The binder covers a mostly helical patch on a bacterial protein, the putative Se/S carrier protein-like domain-containing protein. Acidic, basic and nonpolar side chains mingle on this surface, which also takes in a loop and a little of the strands. The binder is an antibody Fv with a heavy chain (HC) and a light chain (LC).

Target sequence: MKKKELKLVVTFHTTADAMAMEKACKEQEVPGRIIPVPRAISAGCGLAWCAGLSDREQIMAMMKKTGIEEEEIHECLV

Starting design: VH: QVQLQQSGAELVKPGASVKLSCKASGYDFTDYSIYWVKQRPGQGLEWIGEIQPYSGKTNFNEKFKSKATLTVDKSSSTAYMQLSSLTSEDSAVYYCTRGRLFSYWGQGTLVTVSA VL: DIQMTQSPASLSVSVGETVTITCRASENIGFNLAWYQQKQGKSPQLLVYAADLLADGVPSRFSGSGSGTQYSLKINSLQSEDFGSYYCQHSKGSRLTFGGGTKLEIK

Predicted structure:
């Protein structure tokens, strides 16, 4: 029954950056959650921030405010 | 270049409904929410609600939940707001905006409710 | 709901003066605050987002500050084009609320 949806997926250079993202987003109530990097993006391990497409500006503003840098930003089915 | 072009002014009678449009261009319509804002003459701004064009999901200010209906037509990159059961309190300029930061605003649509 | 209390409601000032407008949130909103300018007869325009980041093209005489529940917009050396109305807005969570506005009028 679970349908995949097109989501915004932000990848990070390090696990520490992904954890910093999660902490910042929870503190500021920025939407999203940590997921394993989808196989469509990378065959390797790693963590990413997954949120709705419409959350893009809120996520980008939060990252700019906190200094967290992304590796890549993708739109993919999750 | 991002643009939001709103439909023209409306003169309507109490009790009627009106449907306002907001045509977006210059970006991928499904990447950003469309927000609607009300401003009565000489007064401040009120957020009405949000629609996510990709999913059709909506989120409303409780005050407007029974007043406004938000829809989109992805094929024309157009968002719509229908206002029902109009009263004089609904006479206002209505703006559409793109994105959570409200970086881009339409020019506004004046709705006048008059007997 | 988070209430936004903006003050003053109006202000008469002269070109060249420094102006501060304040906004208080009823609960901690962190940096989830924006400021908008609306000139007479025009759509609002974004000035400041994330409490203190200037939007593109906004003159440096504008600055935002604050955190938690207290926020300010400062306009240094007011120019004639700065007259109009100013609104704060919180964007914490799924809800958005504007402050009541401040009308900035020429003295």
């Amino acid at each position: 029954m679970k349908k995949k949806e097109l989501k915004l997926v932000v990848t990070f250079h390090t696990t520490a950056d992904a954890m910093a993202m999660e902490k910042a987003c929870k503190e500021q109530e920025v939407p999203g959650r940590i997921i394993p990097v989808p196989r469509a993006i990378s065959a390797g391990c790693g963590l990413a921030w997954c949120a709705g497409l419409s959350d893009r500006e809120q996520i980008m503003a939060m990252m700019k405010k906190t200094g967290i840098e992304e590796e890549e930003i993708h739109e993919c089915l999750v | 270049q991002v643009q939001l072009q709103q439909s023209g002014a409306e003169l309507v009678k109490p009790g009627a409904s009106v449907k306002l449009s907001c045509k977006a261009s210059g970006y991928d319509f499904t990447d950003y929410s469309i927000y609607w804002v009300k401003q009565r003459p000489g007064q401040g701004l009120e957020w009405i609600g949000e629609i996510q064009p990709y999913s059709g999901k909506t989120n409303f200010n409780e005050k407007f939940k029974s007043k406004a209906t938000l829809t989109v037509d992805k094929s024309s990159s157009t968002a719509y707001m229908q206002l029902s059961s109009l009263t004089s309190e609904d006479s206002a300029v209505y703006y559409c905006t793109r994105g959570r930061l409200f970086s881009y605003w339409g020019q506004g649509t004046l709705v006048t409710v008059s007997a | 709901d988070i209430q936004m209390t903006q003050s003053p409601a109006s202000l008469s000032v002269s070109v060249g003066e420094t102006v501060t407008i304040t906004c208080r949130a009823s609960e901690n909103i962190g940096f989830n605050l924006a400021w908008y300018q609306q000139k007479q007869g025009k759509s609002p325009q974004l000035l400041v987002y994330a409490a203190d980041l200037l939007a593109d093209g906004v003159p440096s005489r504008f600055s935002g500050s604050g955190s938690g529940t207290q926020y300010s917009l400062k306009i240094n050396s007011l120019q004639s084009e700065d007259f109009g109305s100013y609104y704060c807005q919180h964007s914490k969570g799924s809800r958005l609320t504007f402050g009541g506005g401040t009308k900035l009028e020429i003295k």

Nothing here rests on a binding measurement: every structure and every outcome is computed. Numbering runs sequentially along each chain, not by an antibody scheme. Binder residues carry an HC or LC label, and unlabelled residues belong to the target. Each trial mutates the working design, meaning the best so far, and is compared with it.

## Trial 1: HC position 30

What does HC T30I, a nonpolar swap in CDR-H1, do?

Prediction: Computed binding goes up. The threonine only grazes target L53, whereas isoleucine packs against it, probably because a hydrocarbon side chain suits leucine better than one bearing a hydroxyl. Elsewhere, LC K92 loses its packing and salt bridge with E29. HC T30I joins the working design.

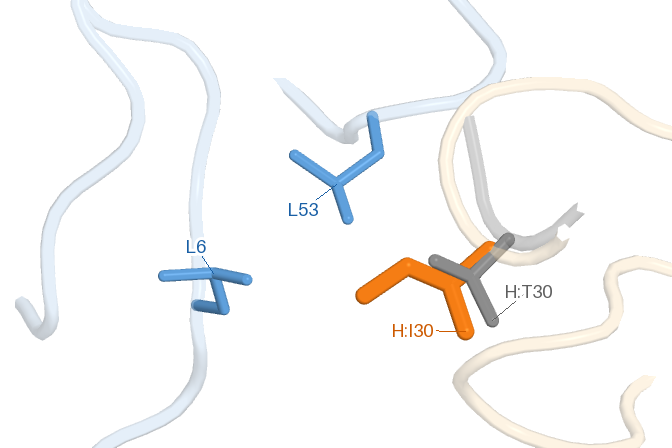
HC T30I beside target L6 and L53, with the old side chain gray, the new one orange and target residues blue. The close-ups each come from a single predicted structure, whose polar contacts are dashed; the discussion ignores those that don't recur across predictions.

## Trial 2: A ring in CDR-H3

How does HC L101F fare?

Prediction: It is predicted to be harmless, but brings no gain. Leucine rests on target E57 and hydrogen-bonds to it through the backbone. Phenylalanine gives up that bond but reaches Q58 as well. Other contacts trade off too: HC R100 gains a salt bridge to D55, while HC Y54 loses its bond to the L6 backbone. Leucine stays.

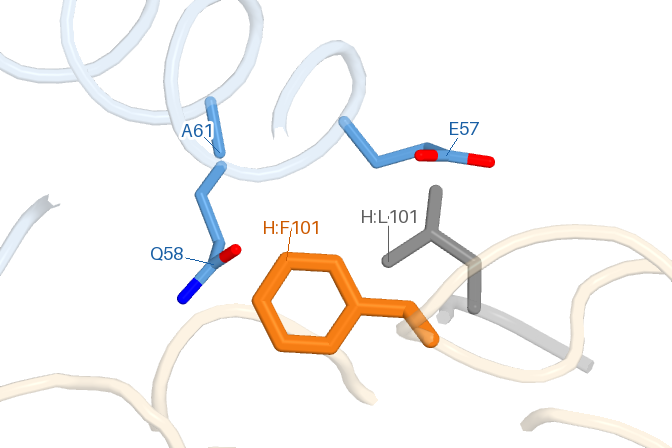
HC L101F with target E57, Q58 and A61.

## Trial 3: Three larger side chains

What comes of HC S33N/HC L101W/LC F31Y?

Prediction: Predicted affinity decreases sharply. HC N33 lacks the serine's hydrogen bond to target S54. HC W101 extends its packing from E57 to A61, and LC Y31 adds contact with V30 and a bond to the Q58 backbone. The whole pose shifts, perhaps to accommodate the bulk, but no single mutation can be blamed. None is kept.

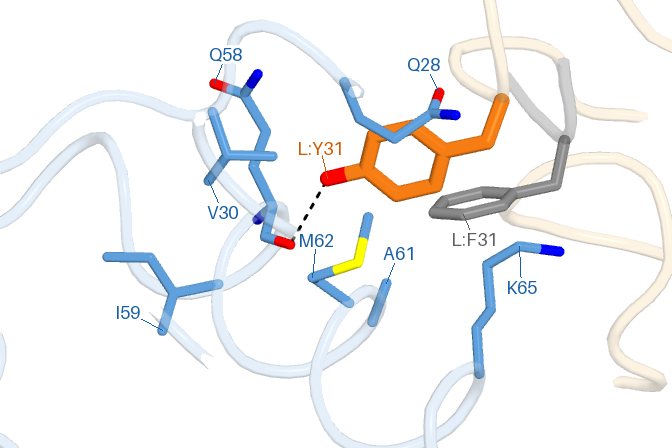
LC F31Y among target Q28, V30, Q58, M62 and K65.

## Trial 4: HC position 33

What about HC S33N alone?

Prediction: It is expected to hurt. The hydrogen bond to target S54 disappears again, and HC Q52 and HC Y54 lose contacts nearby, despite a new salt bridge from HC K57 to E5. The shorter serine seems to fit this spot better, and it remains. The loss is smaller than in trial 3, suggesting that the other mutations added to the cost there.

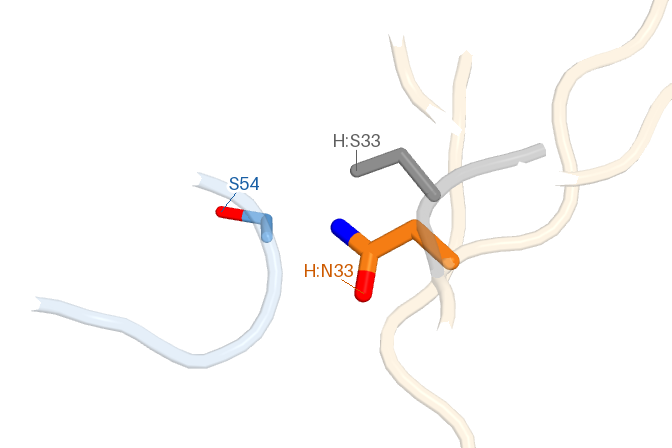
HC S33N next to target S54.

## Trial 5: LC position 32

What is the effect of LC N32Y in CDR-L1?

Prediction: Computed binding is about unchanged. The asparagine has no consistent contact with the target, while tyrosine lies against Q58 and hydrogen-bonds to it and to the Q28 backbone. The contacts do not explain why this earns nothing. The mutation is set aside.

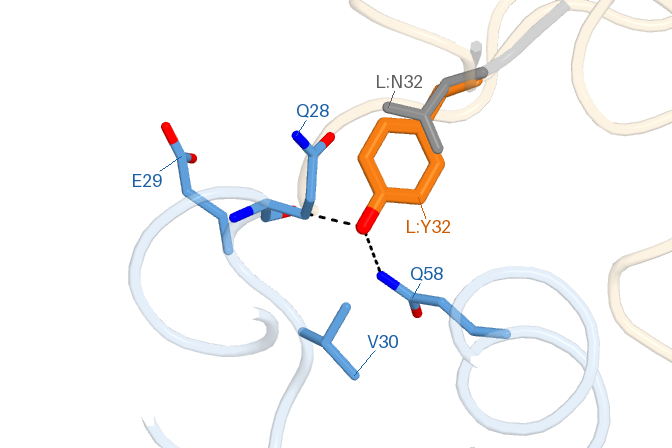
LC N32Y with target Q28, E29, V30 and Q58.

## Trial 6: A ring in CDR-L2

What happens when LC D52F trades a charge for a ring?

Prediction: It is predicted to be very harmful. The aspartate forms a salt bridge with target K65, which phenylalanine cannot do. The variant has no reliably modelled pose, so the missing charge pair is an inferred cause. Aspartate is retained.

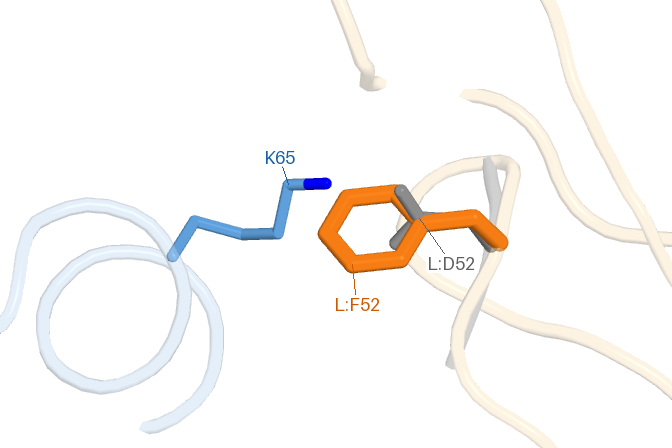
LC D52F near target K65, overlaid on the earlier design's pose.

## Trial 7: Alanine in CDR-H1

How does the design respond to HC I30A?

Prediction: Predicted affinity decreases. Alanine scarcely reaches target L53, where isoleucine sat snugly. Since threonine also trails isoleucine, the position appears to need both nonpolar character and length. The working design keeps HC I30.

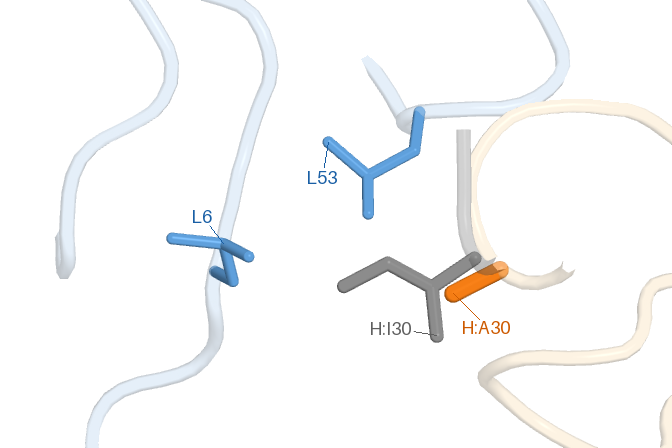
HC I30A beside target L6 and L53.

## Trial 8: Glycine in CDR-H3

What follows from HC L101G?

Prediction: The mutation is predicted to impair binding. Both the packing and the backbone hydrogen bond to target E57 vanish, and HC D31 loses the salt bridge it makes with R56 in the working design. Glycine still has a backbone, so a substantial side chain may be what holds this loop in place. It is not adopted.

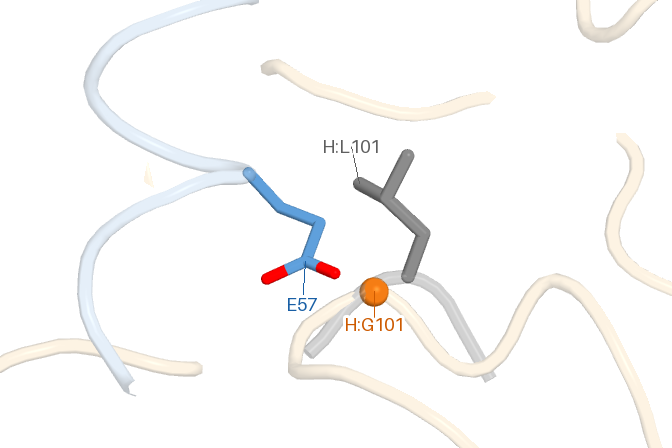
HC L101G with target E57.

## Trial 9: Lysine in CDR-L2

What does reversing a charge with LC D52K do?

Prediction: Computed binding goes down steeply. A positive side chain replaces the acidic partner of target K65, and no dependable pose emerges. Repulsion may contribute, but uncharged phenylalanine also fares badly, so the lost salt bridge is the simpler shared explanation. LC D52 stays.

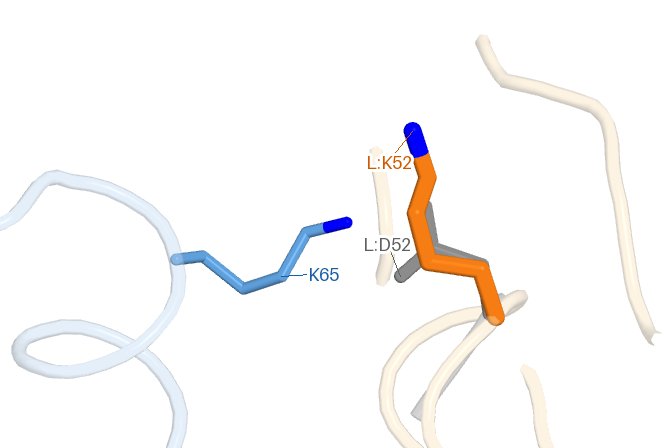
LC D52K near target K65, placed on the earlier design's pose.

## Trial 10: HC position 32

How does HC Y32K in CDR-H1 turn out?

Prediction: It is expected to hurt a great deal. Tyrosine lies across target R56 and E57, and the lysine variant cannot be placed with confidence. Lysine might in principle pair with E57, but it lacks the ring's flat surface and would bring positive charge near R56. Tyrosine remains.

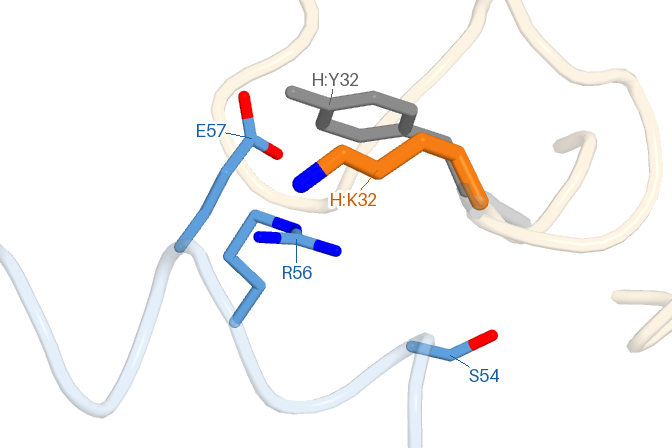
HC Y32K with target S54, R56 and E57, overlaid on the earlier design's pose.

## Trial 11: Polar swaps on both chains

What is the result of HC D31K/HC Y32N/LC D52Q?

Prediction: Predicted affinity decreases greatly. The set removes the acids paired with target R56 and K65, along with the ring over R56 and E57. HC D31 does sit near the like-charged E75, which lysine might suit, but no trustworthy pose shows such a benefit. The effects cannot be separated, and all three mutations are dropped.

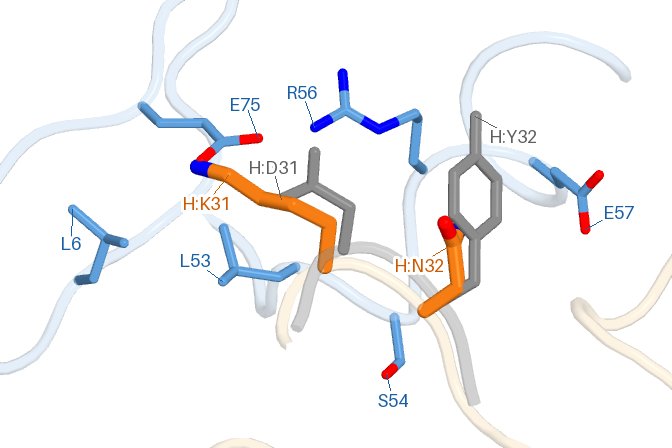
HC D31K/Y32N near target R56, E57 and E75, placed on the earlier design's pose.

## Trial 12: CDR-H1 and CDR-H3

How does HC D31A/Y32V/L101Y compare?

Prediction: The combination is predicted to impair binding severely. Alanine ends the like-charge approach to target E75 but also the salt bridge to R56. Valine merely brushes S54, leaving R56 and E57 without their ring. HC Y101 spreads over E57, Q58 and A61 but lacks the backbone bond to E57. The losses apparently outweigh the wider packing, and the working design stands.

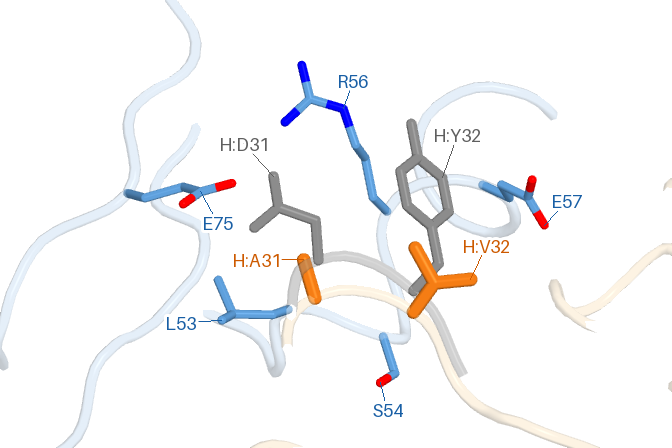
HC D31A/Y32V with target L53, S54, R56, E57 and E75.

## Trial 13: Three charged positions

Where does HC D31R/HC R100V/LC D52N lead?

Prediction: Computed binding goes far down. In the working design, the two aspartates pair with target R56 and K65, while HC R100 lies along Q58 and bonds to E57 through its backbone. The variant's pose is too uncertain to read. Losing both salt bridges is a plausible cause, though the valine may matter too. Nothing carries forward.

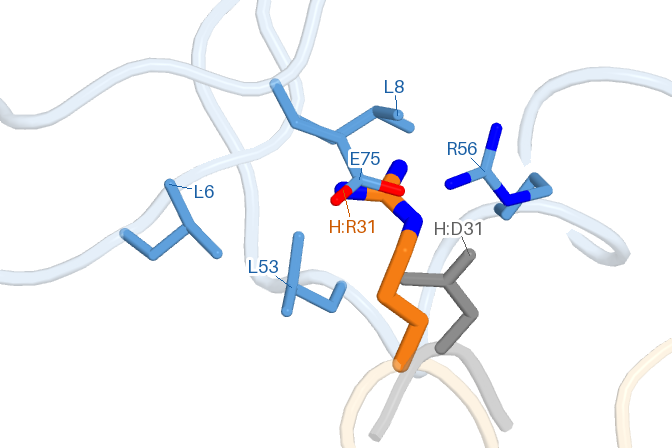
HC D31R near target L53, R56 and E75, overlaid on the earlier design's pose.

## Trial 14: HC position 100

What does HC R100K, which keeps the positive charge, do in CDR-H3?

Prediction: It is predicted to improve binding. Lysine preserves the backbone bond to target E57 and the packing on Q58, adding a salt bridge to D55 and a hydrogen bond to Q58. Its compact charged tip may fit between them more easily. LC N28 and LC F31 also gain bonds to E29 and Q28 respectively, although HC Y54 loses its bond to L6. HC R100K enters the working design.

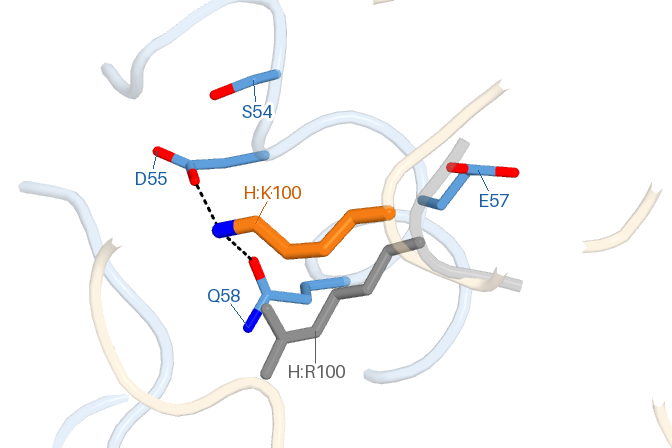
HC R100K with target S54, D55, E57 and Q58.

## Trial 15: LC position 32 again

With HC K100 in place, how does LC N32Y fare?

Prediction: This time it is predicted to be harmful. The asparagine now hydrogen-bonds to target Q58 and the backbones of Q28 and E29. Tyrosine keeps only the E29 bond and leans on Q58, while HC K100 and HC L101 each lose a hydrogen bond. Unlike in trial 5, the mutation displaces an existing network, which probably explains the difference. It is not kept.

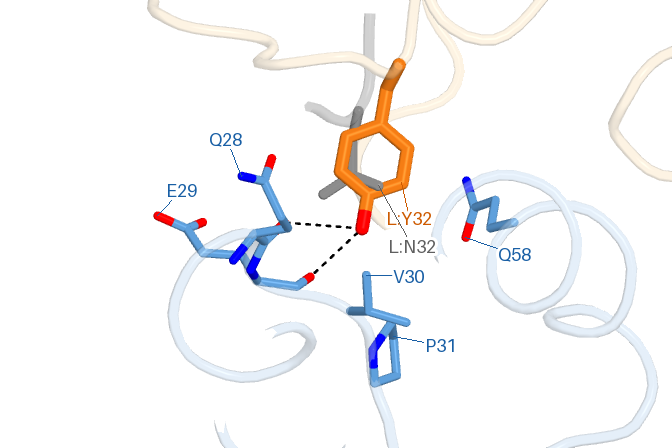
LC N32Y with target Q28, E29, V30, P31 and Q58.

## Trial 16: Glycine in CDR-L3

What happens with LC S91G?

Prediction: Predicted affinity decreases by a wide margin. Serine and glycine both bond to target Q58 through the backbone, though HC L101 loses its backbone bond to E57. That hardly explains so large a drop, and added loop flexibility is only a possibility. Serine stays.

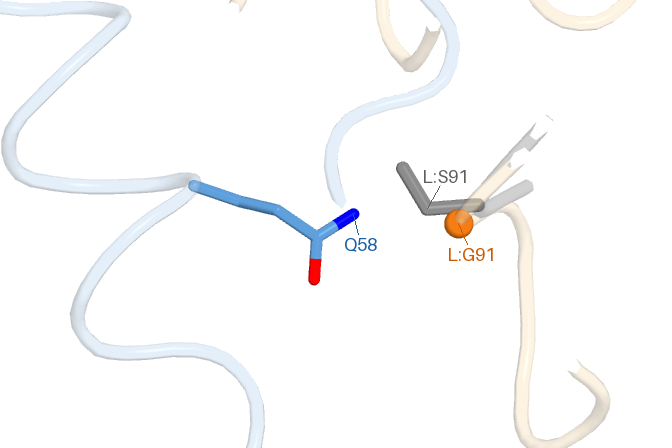
LC S91G beside target Q58.

## Trial 17: An acid and two rings

What does HC Q52D/HC L101F/LC N32Y bring?

Prediction: Together they are expected to help. HC D52, like the glutamine before it, only skims target S54. HC F101 keeps the leucine's packing and backbone bond at E57. LC Y32 gives up the Q28 bond but both packs against and bonds to E29 and Q58. HC Y54 regains its bond to L6, and packing on L53 and A61 grows, while HC K100 loses its links to D55 and its hydrogen bond to Q58.

Neither ring gives a gain in its single trials, and HC Q52D is untested alone, so the credit belongs to the set. All three join the working design.

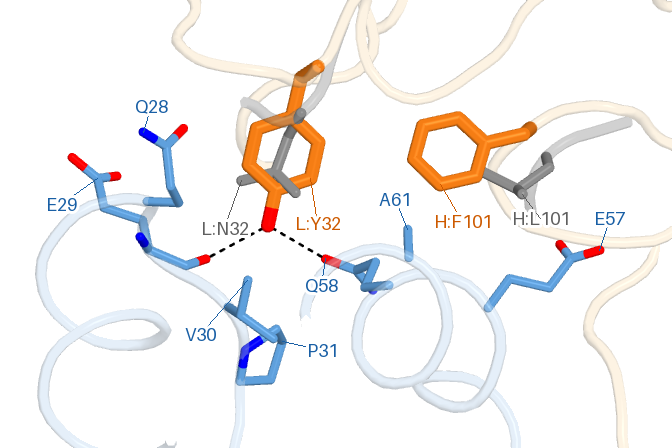
LC N32Y and HC L101F with target Q28, E29, E57, Q58 and A61.

## Trial 18: CDR-H3 and CDR-L2

What is the effect of HC G99P/LC D52Y/LC L53V?

Prediction: The set is predicted to be very harmful. Proline restricts the backbone where glycine lightly touches target E57, tyrosine removes the acid facing K65, and valine shortens a side chain that covers A61, K64 and K65. No credible pose results, as with every replacement of LC D52, although the other mutations may contribute. None is adopted.

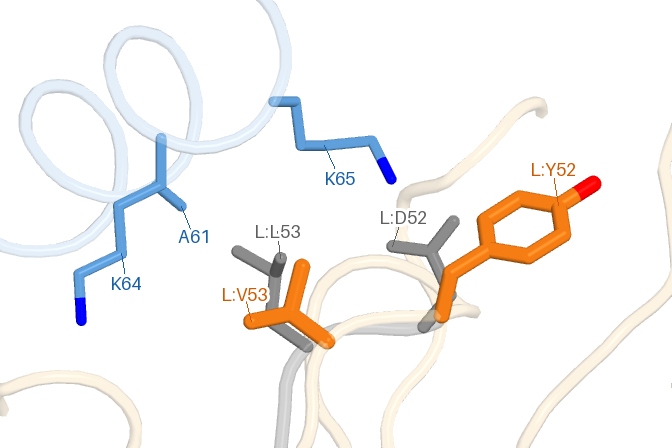
LC D52Y/L53V near target A61, K64 and K65, placed on the earlier design's pose.

## The design and its interface

The best design overall comes from trial 17 and carries HC T30I/Q52D/R100K/L101F with LC N32Y. Its predicted binding is far better than that of the starting design.

Final design: VH: QVQLQQSGAELVKPGASVKLSCKASGYDFIDYSIYWVKQRPGQGLEWIGEIDPYSGKTNFNEKFKSKATLTVDKSSSTAYMQLSSLTSEDSAVYYCTRGKFFSYWGQGTLVTVSA VL: DIQMTQSPASLSVSVGETVTITCRASENIGFYLAWYQQKQGKSPQLLVYAADLLADGVPSRFSGSGSGTQYSLKINSLQSEDFGSYYCQHSKGSRLTFGGGTKLEIK

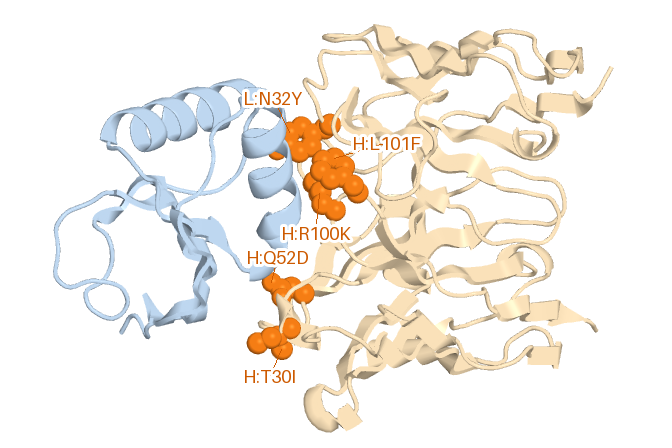
The final complex, with the target pale blue, the binder pale orange and side chains that differ from the start as orange spheres.

The predictions favor an acid at LC 52 to meet target K65, and an aromatic ring at HC 32 across R56 and E57. Aspartate at HC 31 pairs with R56 despite nearby E75, though its replacements are tested only in combinations. HC 30 does best with a nonpolar side chain long enough to reach target L53.

Around target E57 and Q58, the models prefer lysine to arginine at HC 100, and leucine or phenylalanine to glycine at HC 101. Tyrosine at LC 32 is favored only alongside HC D52 and HC F101. HC Y54, LC F31 and LC L53 supply the surrounding packing, though no single mutation tests them.

The changes to avoid, by these predictions, are removing or reversing the charge at LC 52, putting lysine at HC 32, enlarging HC S33 to asparagine, and placing glycine at HC 101 or LC 91.